The target is a PIN domain-containing protein from Eggerthellaceae.

Target sequence: MNVLFDTNVIIDLWDSSEDFESSFQAVDIALHRGFGACITTPMAPSIVYLLSARKIMSKREAHAAFGKIMDMFELLDVTATDCRLAHEKGKGDFEDDLIAWAAYRHGVDFIVTRNKRDFAKSPVPALAPQEFADIYRPHDLEYETIDWPET

Starting minibinder sequence: MSEEVKKLMEEIRRLFRRIREVYKRGGKLAIMEAFLLKLEFYVIVKRLFEKAKSPEEALRVVQEVLAELNGPKNPDERHVLKYAEERAAQ

The two are predicted to dock like this:
């Protein structure tokens, strides 16, 4: 099974926001189960830019973090044909439409995104991070807070 | 065991020690640090299975490092061990 993680889910891995836990669990479950965890190549400049532009880390640190992302995720190529399909069949957000049609061509089974509405008409079904985690979490993979055991 | 497997074993040992240090600190930021370390584990363990002579050798390396450290002491170490066990069975 192949799962594509959108830009914001990837950014969440380094952001101490309320979205971190669900995004990290979705990625962790996919990797633990041996699913193909994917991003697309056009996401690369967005990820690197947003990590520093959102003040999560320095530009140098964002560059290094992307190296780790390439170690963890498969980068799916995107073609002129994907662009033409996104333009022709898309519904208004070209970046999301491009991701969705490239994911479709690569045989991606799900897109994991915090914004399912952005993929409502996608040829590839979308799941929120918590929805993906609830469906695919192995029974023996439990998540606990790290501040335990303080005693 | 090959030189490459020996290097991967040392990296695994270093990562287990680092994640234990993170767990000793605790706190909300420790969750993020432990997660990033766990992701490095998945990468290194995957490489170990690619370079070992057999899945059994790869699993044994992970088990031996954990045994040196008195067994798994936290959920993330248990998850990494479980990942290695599942990969060896497959």
């Amino acid at each position: 099974m192949n799962v594509l993680f959108d830009t914001n889910v990837i950014i969440d891995l380094w952001d101490s926001s309320e979205d971190f836990e669900s995004s990290f669990q979705a990625v962790d479950i996919a990797l633990h189960r041996g699913f193909g965890a994917c991003i697309t190549t056009p996401m690369a400049p967005s990820i690197v830019y947003l990590l520093s532009a959102r003040k999560i880390m320095s530009k140098r640190e964002a560059h290094a973090a992307f190296g780790k992302i390439m170690d963890m995720f498969e980068l799916l190529d995107v073609t002129a044909t994907d662009c033409r399909l996104a333009h022709e069949k898309g519904k208004g957000d070209f970046e999301d439409d491009l991701i969705a049609w490239a994911a479709y061509r690569h045989g991606v089974d799900f897109i994991v995104t915090r914004n399912k509405r952005d993929f409502a008409k996608s040829p590839v079904p979308a799941l929120a991070p918590q929805e993906f985690a609830d469906i695919y979490r192995p029974h023996d993979l439990e998540y606990e807070t790290i501040d335990w055991p303080e005693t | 065991m090959s030189e490459e497997v020996k290097k991967l074993m040392e990296e695994i040992r270093r990562l287990f020690r680092r994640i234990r240090e993170v767990y000793k600190r605790g706190g909300k930021l420790a969750i993020m640090e432990a997660f990033l370390l766990k992701l490095e584990f998945y990468v290194i363990v995957k490489r170990l299975f690619e370079k070992a002579k057999s899945p059994e050798e790869a699993l044994r390396v992970v088990q031996e490092v954990l045994a040196e450290l008195n067994g798994p002491k936290n959920p993330d170490e248990r998850h990494v061990l479980k990942y290695a066990e599942e990969r060896a069975a497959q």

All structures and changes in binding here are computed, not measured.

The first step puts arginine in place of the binder's Val43, an edit predicted to be neutral for binding. From helix 2, the valine rests against the target's Asp71 and Met72. Arginine keeps only Asp71, forming no salt bridge despite the opposite charges. The starting design remains the best design so far.

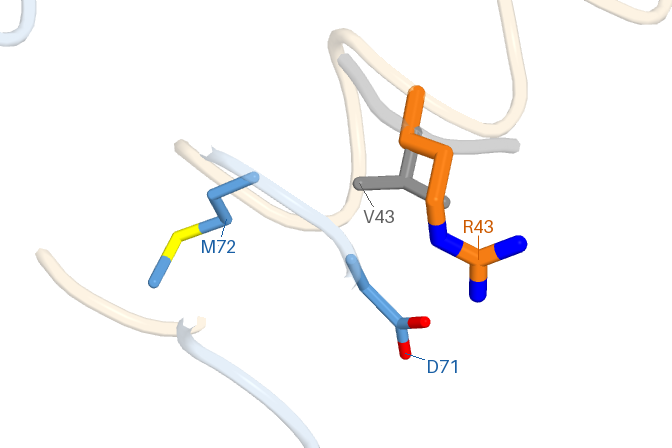
Arginine (orange) in place of the binder's Val43 (gray), with target residues Asp71 and Met72 in blue. Each close-up shows one of several predicted models, with close polar atoms joined by dashes; some don't hold up in repeat predictions, and the text doesn't count them.

With tryptophan in place of the binder's Leu36, predicted binding stays about level. This helix 2 leucine touches the target's Trp14. The larger ring also reaches target Leu13 and Met72 and hydrogen-bonds to the Leu13 backbone, while binder Lys28 gains a hydrogen bond to the backbone of target Ser16. The extra contacts bring no evident benefit, so leucine stays.

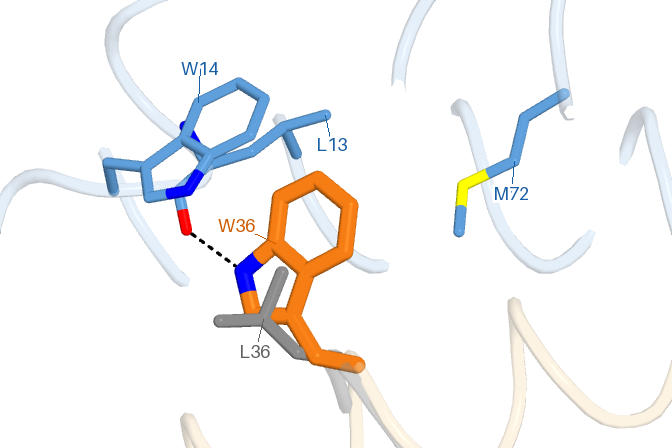
Tryptophan in place of Leu36, with the target's Leu13, Trp14 and Met72.

Given aspartate in place of His79, on the binder's helix 4, the variant is expected to roughly equal the best design so far in binding. Histidine lies against the target's Leu141 and Tyr143 and hydrogen-bonds to the Glu142 backbone. Aspartate retains only Leu141, though binder Met32 now meets target Trp148 and binder Leu39 meets target Asp28. The edit is not kept.

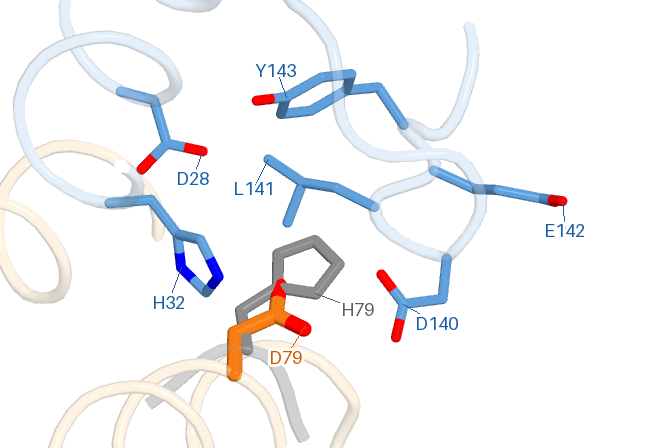
Aspartate in place of His79, with target residues including Leu141, Glu142 and Tyr143.

Relative to the best design so far, glycine in place of Phe35 makes the design a far better binder in the prediction. The phenylalanine, on binder helix 2, contacts the target's Leu13, Phe20, Phe24, Val27 and Asp28. Glycine only grazes Phe24, and binder Leu39 gains contact with Asp28. Possibly the ring crowds this surface, and removing it lets the helix settle more comfortably. Gly35 is carried forward.

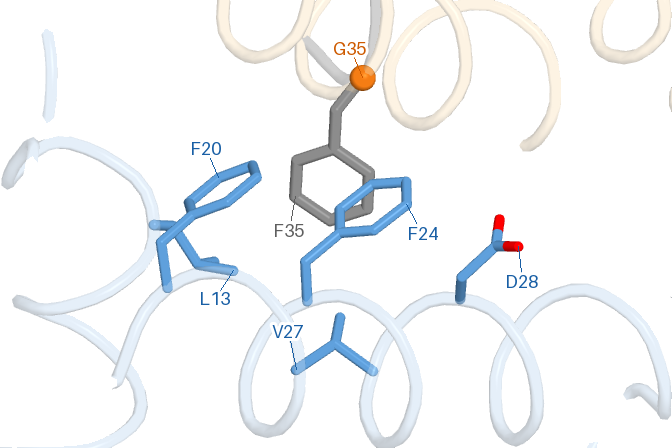
Glycine in place of Phe35, with the target's Leu13, Phe20, Phe24, Val27 and Asp28.

This step models tyrosine in place of the binder's His79, and it appears to impair binding. In the Gly35 design, histidine touches just the target's Leu141. Tyrosine keeps that contact and also presses against and hydrogen-bonds to target His32. Meanwhile binder Tyr42 loses its hydrogen bond to His32, binder Lys82 loses contact with it, and binder Lys38 no longer lies against target Asp28. The larger ring may displace useful neighbors, and histidine stays.

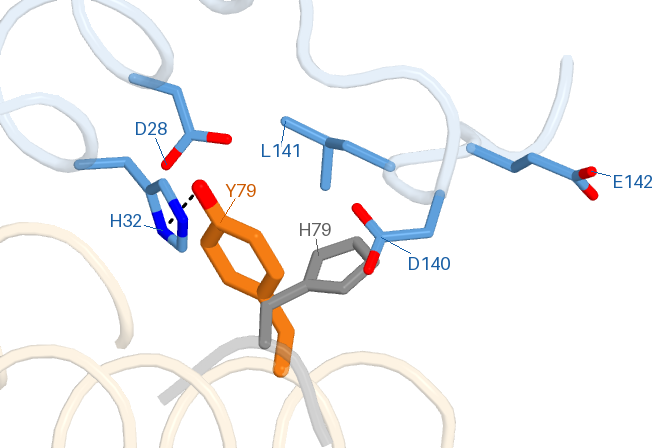
Tyrosine in place of His79, with target residues including Asp28, His32 and Leu141.

Versus the best design so far, the variant with glutamate in place of His79 is predicted to be much the weaker binder. Either side chain touches the target's Leu141. Binder Met32 gains target Trp148, while binder Lys82 loses target His32. Repulsion from the target's Asp140 and Glu142 is conceivable, but aspartate is tolerated here in the starting design, so charge alone is a doubtful explanation. The edit is dropped.

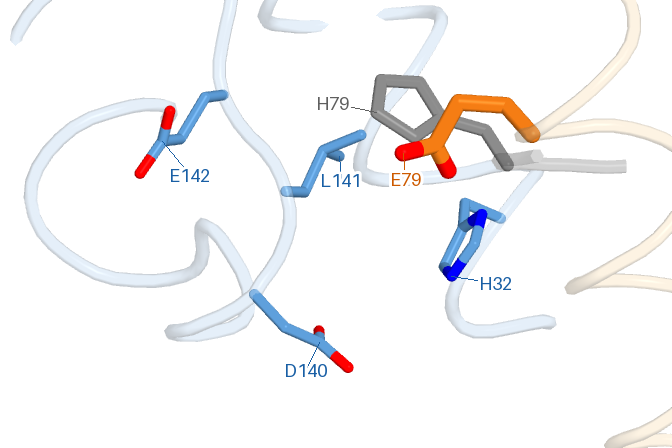
Glutamate in place of His79, with the target's His32, Asp140, Leu141 and Glu142.

Putting tryptophan in place of the binder's Val43 is about neutral for computed binding. Like arginine earlier, it keeps the target's Asp71 and gives up Met72. The position seems to have room for large side chains without rewarding them, and valine remains.

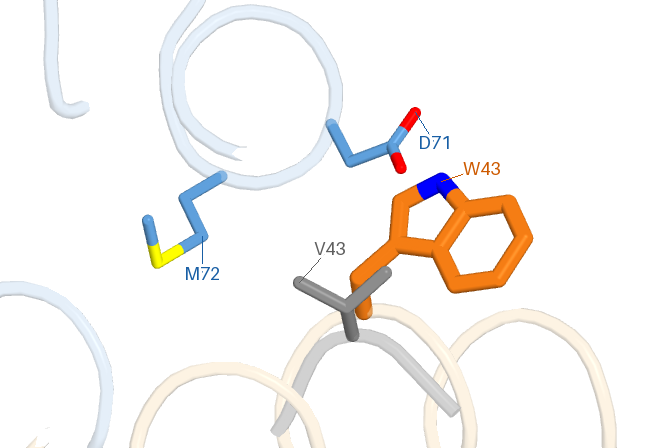
Tryptophan in place of Val43, with the target's Asp71 and Met72.

With methionine in place of the binder's Lys38, predicted binding goes down sharply. The helix 2 lysine lies along the target's Asp28 and forms a salt bridge with it. Methionine, similar in shape but uncharged, scarcely reaches Asp28, and binder Lys82 also loses contact with target His32. The missing charge pair is the likeliest cause, and lysine is retained.

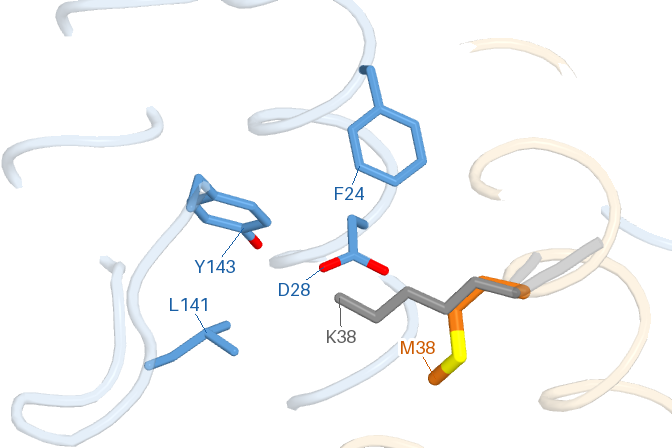
Methionine in place of Lys38, with the target's Phe24, Asp28, Leu141 and Tyr143.

Given phenylalanine in place of Tyr23, on the binder's helix 1, the variant is expected to bind about as well as the best design so far. Tyrosine has no consistent partner on the target. Without its hydroxyl, the ring meets target Trp148, but this aromatic contact seems to add little, and the edit is set aside.

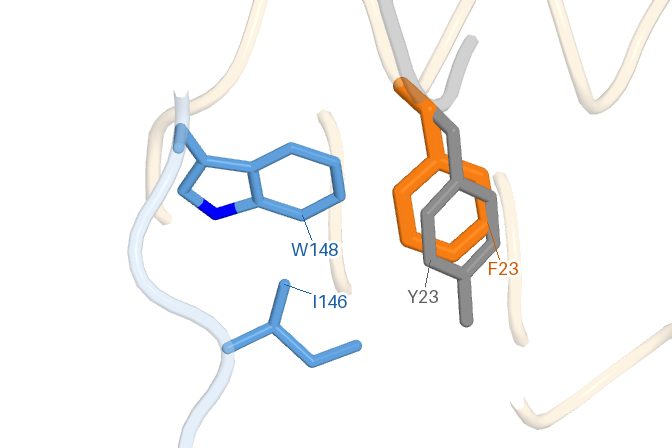
Phenylalanine in place of Tyr23, with the target's Ile146 and Trp148.

Relative to the best design so far, glutamine in place of Gly27 yields a roughly equivalent binder in the model. The glycine, in a binder loop, brushes the target's Trp148 and Pro149, whereas glutamine finds no lasting contact. Little appears to be at stake here, and glycine stays.

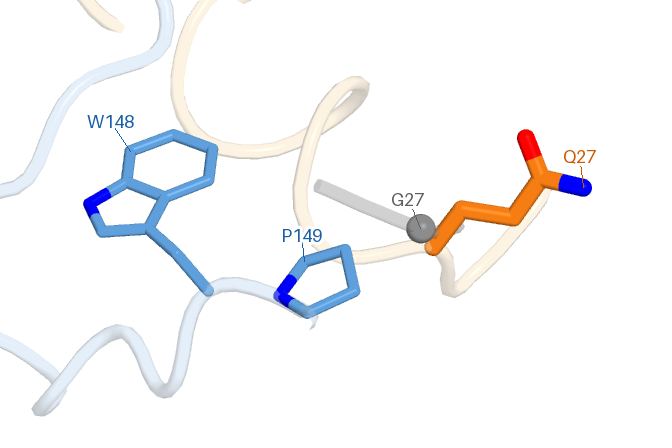
Glutamine in place of Gly27, with the target's Trp148 and Pro149.

The edit modeled next is tyrosine in place of the binder's Ile31, and it appears to leave binding essentially unaffected. From helix 2, isoleucine touches the target's Trp148. Tyrosine adds target Phe20, and binder Arg78 gains a salt bridge with target Glu144. The contacts do not explain why these additions bring no advantage. Isoleucine is kept.

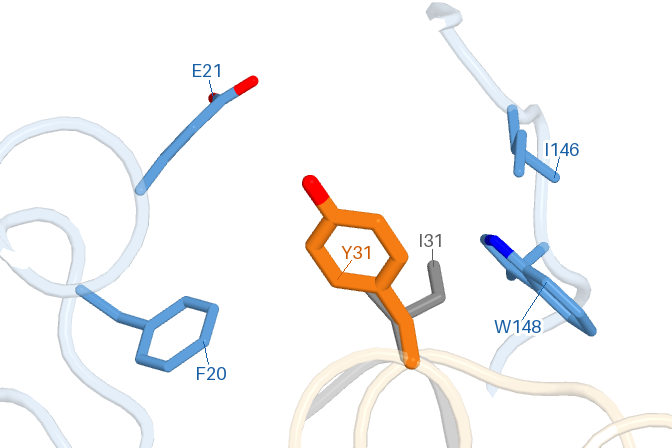
Tyrosine in place of Ile31, with the target's Phe20, Glu21, Ile146 and Trp148.

Versus the best design so far, the variant with aspartate in place of His79, now alongside Gly35, is predicted to be about as good a binder. Both side chains touch the target's Leu141, and binder Tyr42 stops leaning on target Asp28. Unlike tyrosine and glutamate, aspartate spares the contact between binder Lys82 and target His32, which may be part of why it is tolerated. Histidine remains.

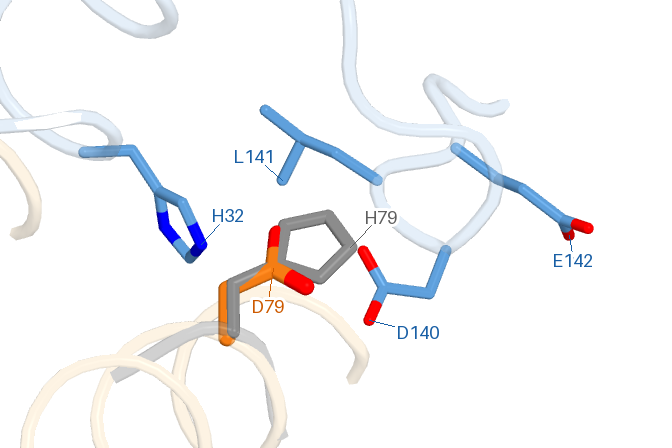
Aspartate in place of His79, with the target's His32, Asp140, Leu141 and Glu142.

Putting leucine in place of the binder's Glu40 hurts predicted binding. This helix 2 glutamate forms a salt bridge with the target's Lys68. Leucine can rest against that lysine but cannot pair with its charge, and binder Lys38 also loses its packing against target Asp28. Nonpolar contact seems a poor substitute for the bridge, so glutamate stays.

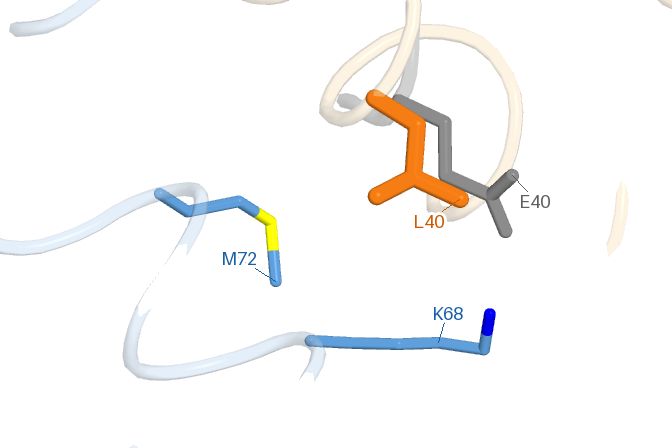
Leucine in place of Glu40, with the target's Lys68 and Met72.

With leucine in place of the binder's Lys82, predicted binding goes up. From helix 4, lysine touches the target's His32 and Asp140 and makes a salt bridge with the latter. Leucine keeps both neighbors without the bridge. Packing may matter more than charge here, and a less flexible side chain could supply it at lower cost. Leu82 joins Gly35 in the best design so far.

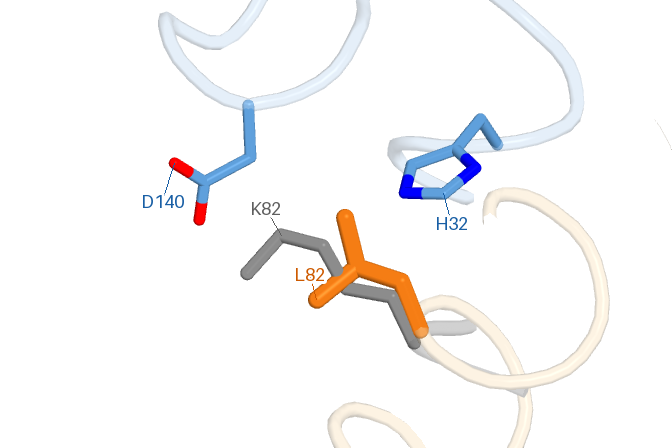
Leucine in place of Lys82, with the target's His32 and Asp140.

Given arginine in place of the binder's Tyr23, the variant is expected to surpass the best design so far in binding. Where tyrosine has no stable contact, arginine forms a salt bridge with the target's Glu144. Binder Ile31 also meets Glu144, and binder Tyr42 trades its hydrogen bond to target His32 for one to the backbone of target Asp28. Since phenylalanine changes little here, the long, positive side chain plausibly accounts for the gain. Arg23 is carried forward.

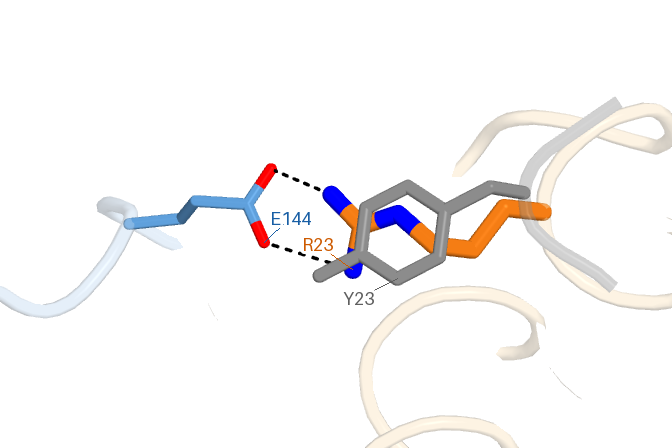
Arginine in place of Tyr23, with the target's Glu144.

Relative to the best design so far, isoleucine in place of Leu36 gives a binder of about the same computed strength. It keeps leucine's contact with the target's Trp14 and adds Leu13, while binder Lys38 loses its packing against target Asp28. As with tryptophan, another hydrophobic residue appears acceptable but no better, and leucine stays.

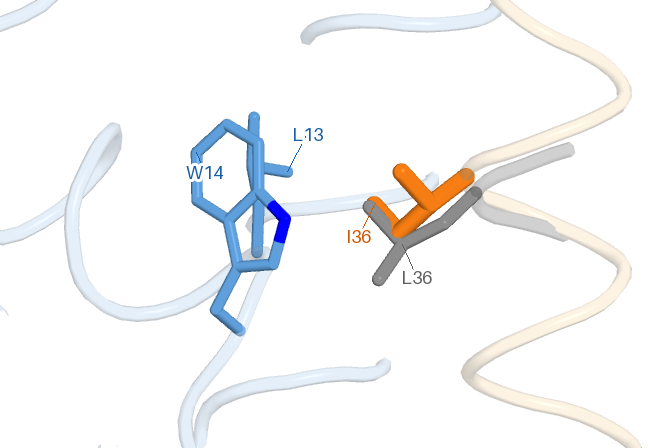
Isoleucine in place of Leu36, with the target's Leu13 and Trp14.

Modeled here is alanine in place of the binder's Leu39, and it appears to impair binding severely. The helix 2 leucine spans the target's Phe24, Val27, Asp28 and Met72, of which alanine reaches only Met72. Binder Tyr42 also shifts a hydrogen bond from the target's Asp28 backbone back to His32. A methyl group probably leaves this largely hydrophobic patch underfilled, and the edit is dropped.

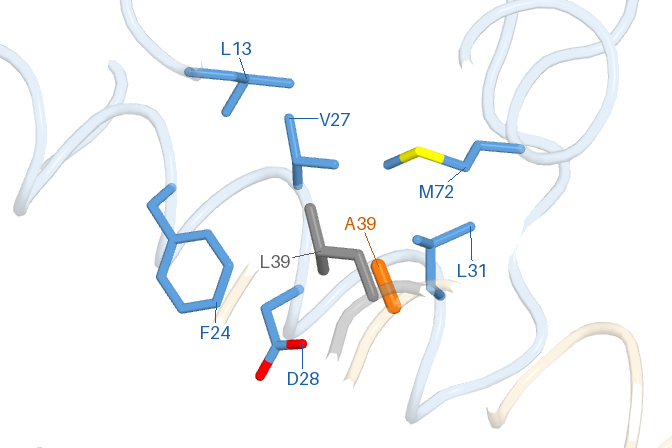
Alanine in place of Leu39, with target residues including Phe24, Val27, Asp28 and Met72.

Versus the best design so far, the variant with isoleucine in place of Leu39 is predicted to be the weaker binder by far. Isoleucine holds the target's Phe24 and Met72 and adds Leu31, but loses Val27 and Asp28. Binder Lys38 and Glu40 lose their packing against target Asp28 and Lys68, respectively, and binder Tyr42 loses its hydrogen bond to the Asp28 backbone. With size unchanged, branching closer to the backbone seems to spoil the fit. Leucine is retained.

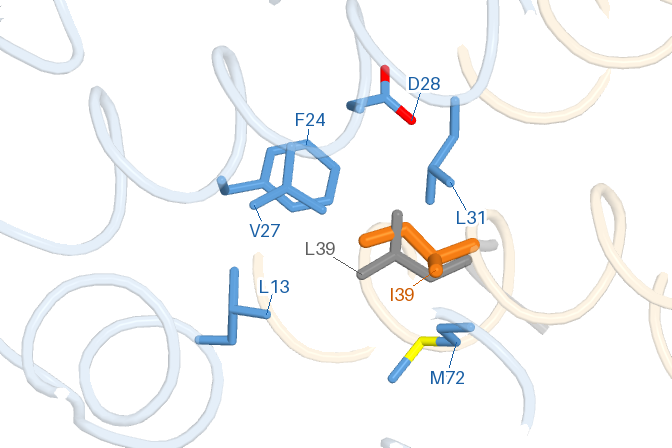
Isoleucine in place of Leu39, with target residues including Phe24, Val27, Leu31 and Met72.

The best design overall carries Arg23, Gly35 and Leu82, and is predicted to bind far better than the start, through a confidently modeled interface.

Its sequence: MSEEVKKLMEEIRRLFRRIREVRKRGGKLAIMEAGLLKLEFYVIVKRLFEKAKSPEEALRVVQEVLAELNGPKNPDERHVLLYAEERAAQ

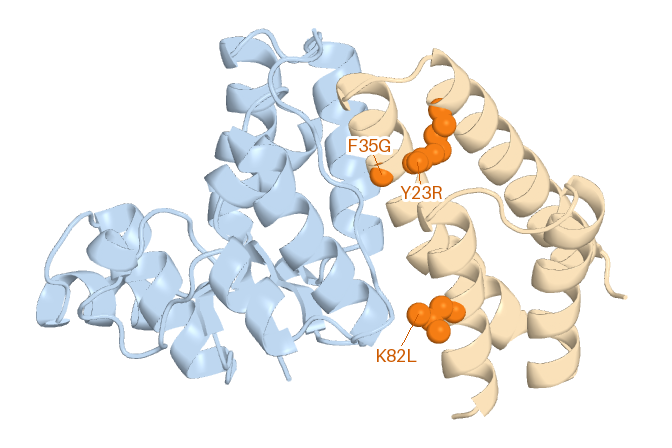
The whole final complex, with the target pale blue, the binder pale orange and the side chains that differ from the start as orange spheres.

The predictions favor a binder whose helix 2 carries the interface. They call for leucine at binder position 39, against the target's Phe24, Val27 and Met72, and much prefer glycine to phenylalanine at position 35. Beside this patch they favor complementary charges: binder Lys38 for target Asp28, and binder Glu40 for target Lys68. Binder Tyr42 also hydrogen-bonds to Asp28, though no step tests it. On the binder's other helices, the preferences are arginine at 23, pairing with target Glu144, and leucine at 82, against target His32 and Asp140.

The predictions argue against alanine or isoleucine at binder position 39, nonpolar replacements at 38 and 40, and tyrosine or glutamate at 79, where histidine and aspartate serve about equally. Binder positions 27, 31, 36 and 43 accept the edits tried without benefit, suggesting that fit and well-placed charge matter more to this target than added bulk.